# A minibinder against a RelE/ParE family toxin

The target was a type II toxin-antitoxin system RelE/ParE family toxin from Phyllobacteriaceae.

Target sequence: MAYRLIFAPLAERDLAEIEAFISVESPLAAQRMILRFEKAAMMLTERPYVGAPVLLPKRRGLRKWTVSPYVIFYRIADEELQIVRILHSARDIHRQLPTE

Starting binder sequence: MSKKEKKVKKLYKISLDLLESLHENLKSIQFPLKEFEHLKDIEEALDFIKEELQNIKEDVKEYEEYEEIKEVLDKIKDLFKFVAELEKFVKENQ

Every structure and outcome here was computed by modelling the complex and rating its interface; none was measured.

## Around the target's R36 and R47

The first design, L18Q+S21Y+E44W, scored far below the starting binder. Originally, the binder's L18 had rested against target R36, its S21 had hydrogen-bonded to R36 and the target's S68 backbone, and its E44 had formed a salt bridge with target R47. The variant could not be placed reliably on the target, and no single mutation could be blamed.

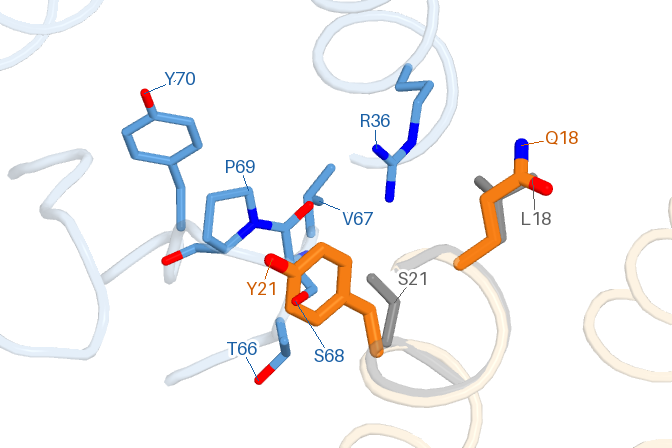
S21Y and L18Q overlaid on the earlier pose near target R36 and S68, with old side chains gray, new ones orange and target residues blue. Dashes in these pictures mark polar contacts in a single prediction; the text follows the consensus of the predictions, so the two can differ.

L18Q alone scored below the start. The glutamine, in helix 1, did not keep leucine's contact with target R36, and the binder's P32 also parted from target V50. Leucine probably suited the hydrocarbon stem of the arginine better than a neutral amide did.

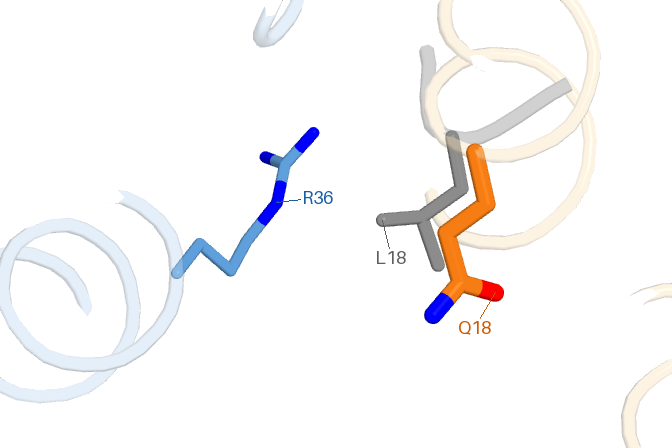
L18Q beside target R36.

With E44G, in helix 2, the design scored above the start and became the running best. Side-chain packing and a salt bridge with target R47 gave way to a hydrogen bond from the binder's backbone to the same residue. Exposed salt bridges compete with water, so this one may have been worth little.

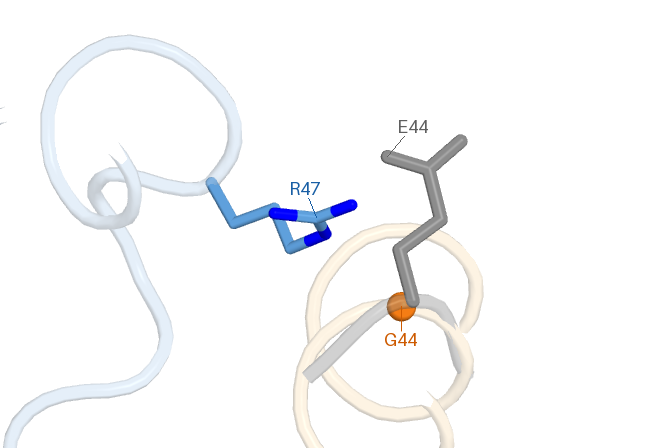
E44G beside target R47.

## Beside the target's A52 loop

S28D+H38D+G44E+E87K scored about level with the running best and was not kept. The binder's S28 had grazed target A52, whereas D28 formed a salt bridge with target K64. In the binder's loop, D38 lost histidine's contact with target Y49; the restored E44 lay against target R47 and V50; and position 87, in helix 3, stayed out of contact. The binder shifted as a whole, gaining contacts around target A52, P53 and L55 while losing others at R36, R47 and W65, which may have evened out.

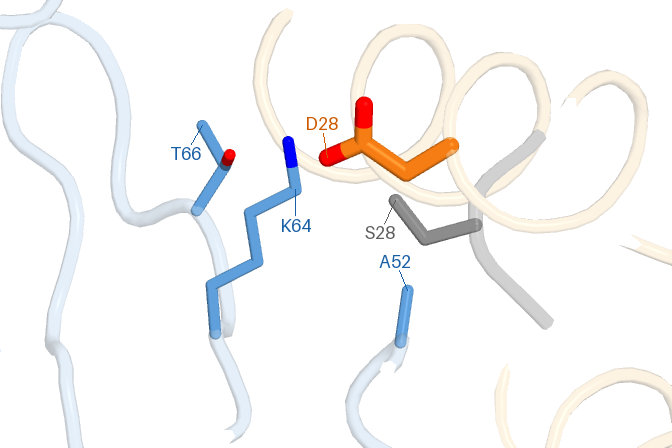
S28D among target A52, K64 and T66.

The combination S28V+F31Y+E52R scored far below the running best. The binder's V28 made fuller contact than serine, reaching target G51, A52 and W65, and its Y31 touched target A52 as well as P53. However, R52 put a positive charge near target K39, where glutamate had made a salt bridge, and the binder's S21 traded its hydrogen bond to target R36 for one to the T66 backbone. Repulsion plausibly outweighed the added packing, though E52R was never tested alone.

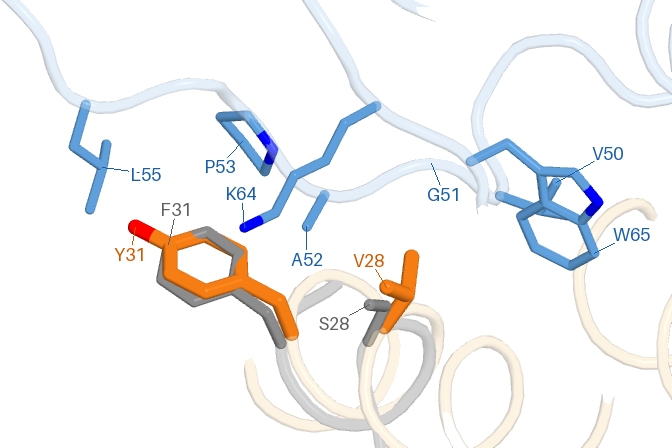
S28V and F31Y near target G51, A52, P53 and W65.

## The target's backbone at Y49 and T66

D17E+D41E scored above the running best, and both mutations were carried forward with E44G. Each kept a negative charge and lengthened the side chain by one carbon. In helix 1, D17 had only brushed target R36 and S68; E17 formed a salt bridge with the first and leaned on the second. In helix 2, E41 retained the contact with target R47 and the hydrogen bond to the Y49 backbone, and added packing against Y49. Longer reach probably helped at one or both sites.

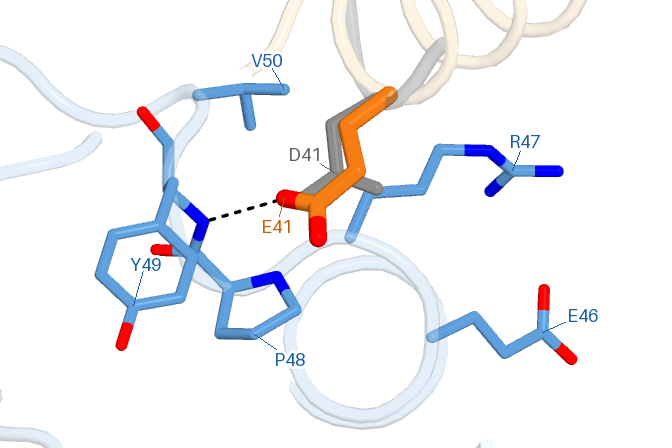
D41E beside target R47, P48 and Y49.

Adding E24H+N25L+E41K gave a design that scored far below the new running best. The binder's E24 had touched target T66, while its N25 and E41 had hydrogen-bonded to the target backbone at T66 and Y49, respectively. Leucine's side chain cannot form such a bond, and lysine would bring a positive charge toward target R47. Either could have mattered, but no dependable arrangement of the complex emerged to show it.

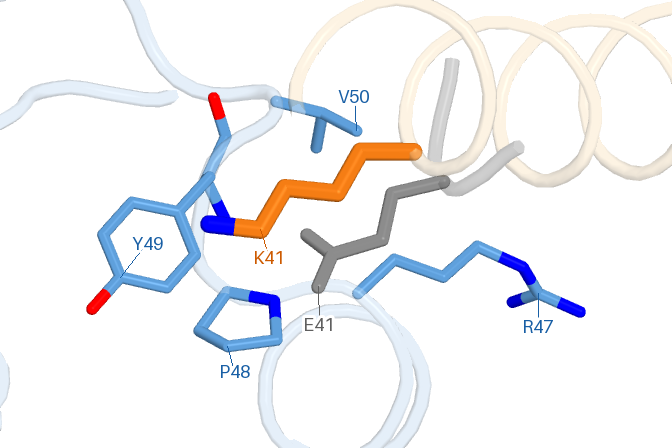
E41K overlaid on the earlier pose near target R47 and Y49.

N25A+A45E also scored far below the running best, and the binder's placement was again uncertain. Alanine removed the amide that had lain against target W65 and T66 and bonded to the backbone there. Glutamate introduced bulk and charge where the binder's A45 had met the nonpolar target V50. Both were plausible causes.

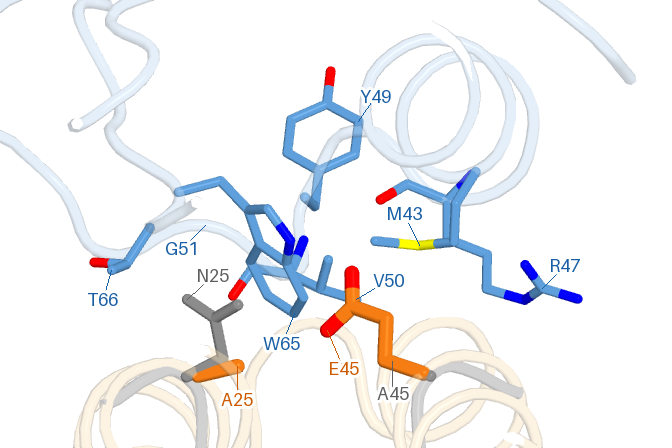
A45E and N25A overlaid on the earlier pose near target V50, W65 and T66.

The single mutation F48L scored on a par with the running best and was not adopted. Phenylalanine, in helix 2, had rested on target K39 and M43, while leucine only skimmed M43 and R47. The binder's S28 meanwhile gained a contact with target A52. An aromatic ring appeared dispensable at position 48.

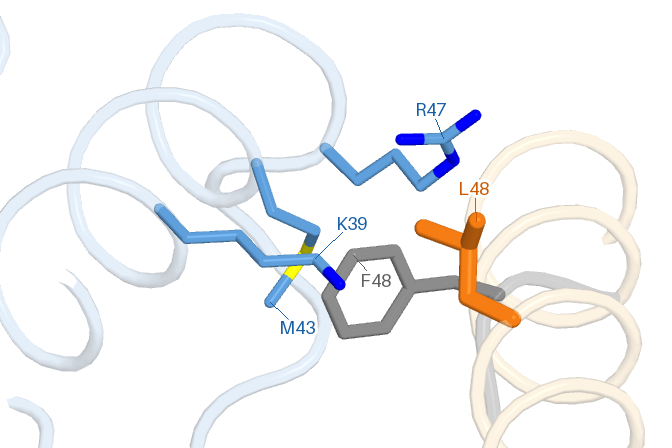
F48L near target K39, M43 and R47.

With N25D alone, the design scored far below the running best. Asparagine had fitted against target W65 and T66, but the aspartate variant had no well-defined position on the target. The two residues are nearly the same size, yet aspartate is charged and lacks the amide's hydrogen-bond donor. This suggested that the site needed a neutral side chain able to donate to the target's T66 backbone, consistent with the designs that had carried leucine or alanine there.

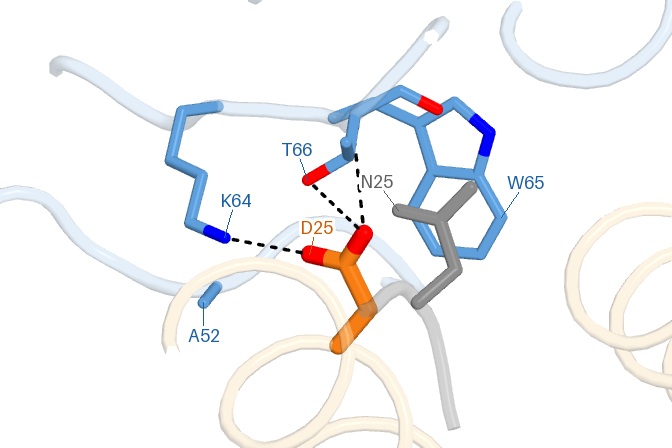
N25D beside target K64, W65 and T66.

## Helix 2 against the target's R47 to V50 loop

A45M scored far below the running best. Alanine had touched only target V50, whereas methionine also reached M43, R47 and W65. At the same time, the binder's F48 lost target M43 and its E17 lost target S68. The larger side chain may have acted as a wedge, gaining its own contacts at the expense of the overall fit.

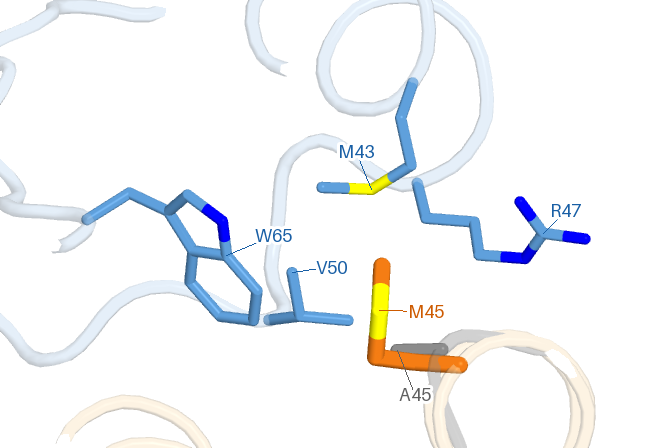
A45M among target M43, R47, V50 and W65.

The pair E41M+G44E scored roughly even with the running best, which stayed in place. The binder's M41 lay along target R47, P48 and Y49 without glutamate's hydrogen bond to the backbone. Its E44 regained the salt bridge to target R47, and its S28 picked up target A52. These gains may have offset the lost bond; in this combination, neither E41 nor G44 was essential.

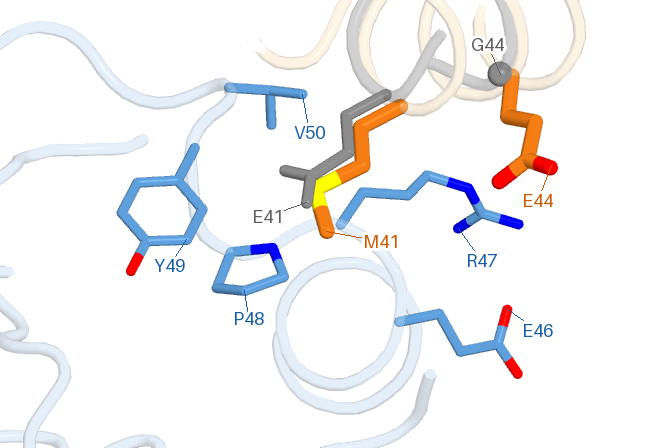
E41M and G44E along target R47, P48 and Y49.

A design with I42E scored far below the running best. Both isoleucine and glutamate made only glancing contact with target V50, so the local contacts explained little. The binder shifted, however: its E17 lost target R36 and S68, and its E20 also lost S68. A charge in place of this hydrophobic residue may have disturbed how the binder's helices sat together.

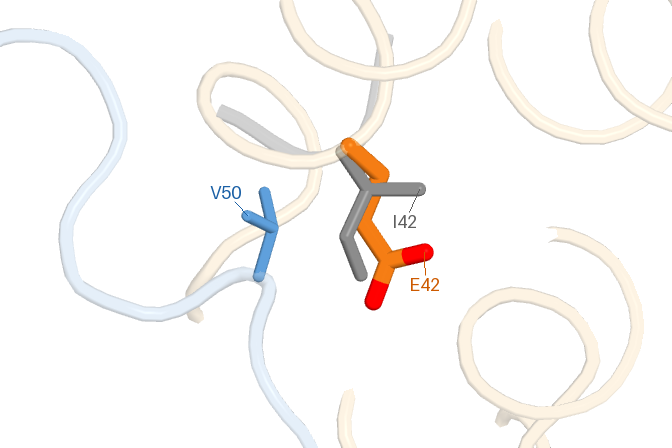
I42E near target V50.

E17K+I29L+E41D+F48E likewise scored far below the running best. The binder's K17 gave up the salt bridge to target R36. Its E48 exchanged phenylalanine's packing for a salt bridge to target R47, but sat near the like-charged target E46. Its D41 kept the bond to the target's Y49 backbone with less packing, and its L29 added target V50 to W65 as its A45 lost V50. The charge changes at 17 and 48 were the likeliest causes, though neither was isolated.

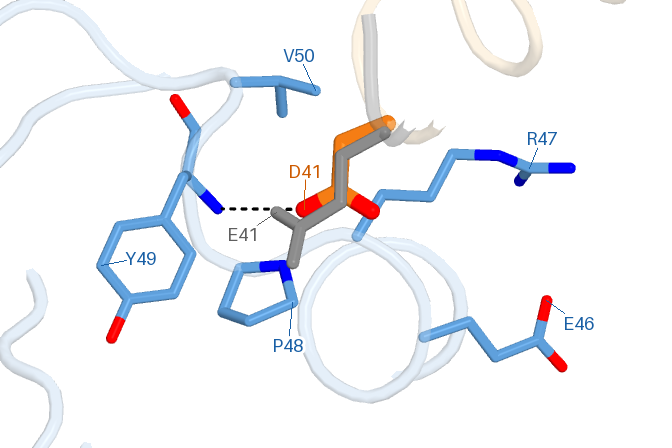
E41D beside target R47 and Y49.

## From the target's R32 to its V50 and W65 patch

L18E+S21G+I29L+Y66A scored above the running best, and all four mutations were kept. The binder's E18 lay against target R36 as leucine had, now with a complementary charge. Its G21 lost serine's bond to R36 but bonded to target S68 through its own backbone, perhaps allowing a closer approach. Its L29 touched target V50 instead of W65, which the binder's I49 now met. Binder position 66, in a loop, made no lasting contact before or after. The gain could not be assigned to one mutation, and it came despite lost contacts at the binder's E20 and E24 and the loss of its E17 salt bridge.

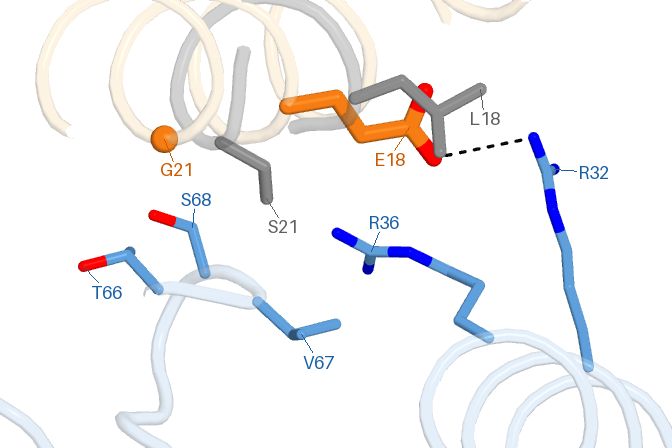
S21G and L18E near target R32, R36 and S68.

On that background, E20K+F48W+D59E scored far below the running best. The binder's K20 lost a faint contact with target S68, and its E59 lacked the salt bridge that D59 had made to target R32. Tryptophan at 48 kept target A40 and M43 but exchanged K39 for W65, while the binder's S28 gained a bond to the target's V50 backbone. The larger ring may have altered the fit, although the other mutations could have contributed.

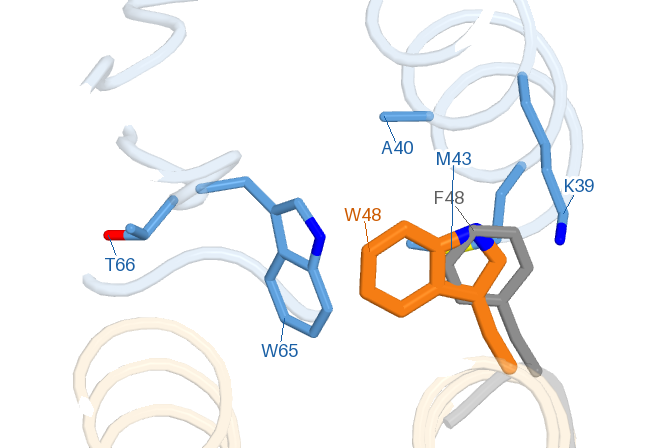
F48W among target K39, A40, M43 and W65.

K10F+P32L+D59E scored above the running best and replaced it. The binder's P32 had by then no stable contact, whereas L32 settled against target V50. Position 10 stayed clear of the target, and this time E59 preserved the salt bridge to target R32, so D59E was not harmful in every setting. The new hydrophobic contact was the most visible explanation, but P32L was not tested separately.

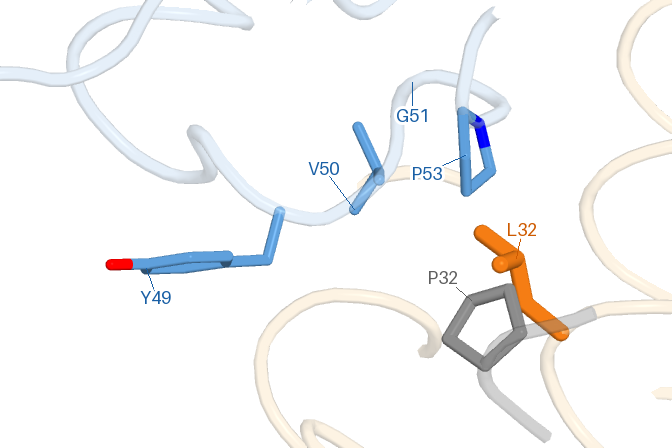
P32L near target Y49, V50 and P53.

## The interface as a whole

That design was the best overall, scoring far above the start with a confidently predicted interface. It carried K10F+D17E+L18E+S21G+I29L+P32L+D41E+E44G+D59E+Y66A.

Final binder sequence: MSKKEKKVKFLYKISLEELEGLHENLKSLQFLLKEFEHLKEIEGALDFIKEELQNIKEEVKEYEEAEEIKEVLDKIKDLFKFVAELEKFVKENQ

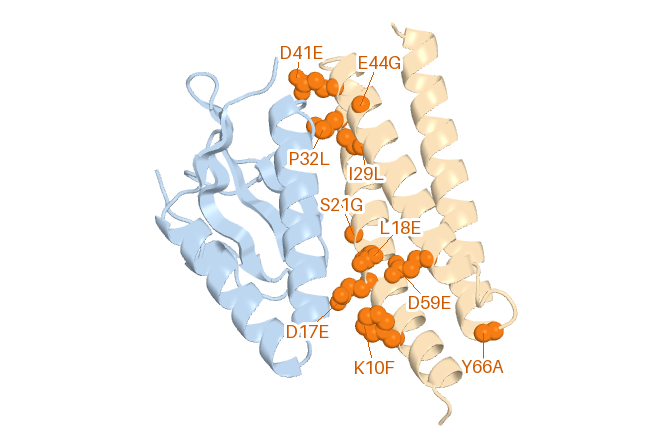
The final complex, with the target pale blue, the binder pale orange and side chains that differ from the start as orange spheres.

At the centre of the interface, the predictions favored asparagine at binder position 25, bonded to the target's T66 backbone, and a small alanine at 45 against target V50. Around them, the binder's nonpolar L29, L32 and I49 covered target V50 and W65. Isoleucine was preferred to glutamate at binder position 42, and either phenylalanine or leucine served at 48.

At the edges, the favored designs set acidic residues against the target's basic ones: binder E18 and E59 toward target R32, E18 also toward R36, and binder E41 beside target R47 and Y49. The binder's E17 ended against target S68 and P69. Glycine suited binder position 44 and, together with other mutations, position 21.

The clearest things to avoid, from single mutations, were aspartate at 25, methionine's bulk at 45, glutamate at 42 and glutamine at 18. Combined mutations also cast doubt on positive charges at 17, 20, 41 and 52, and on tryptophan or glutamate at 48. Extra contacts alone did not ensure better predicted binding; side chains also had to suit their sites in size and charge.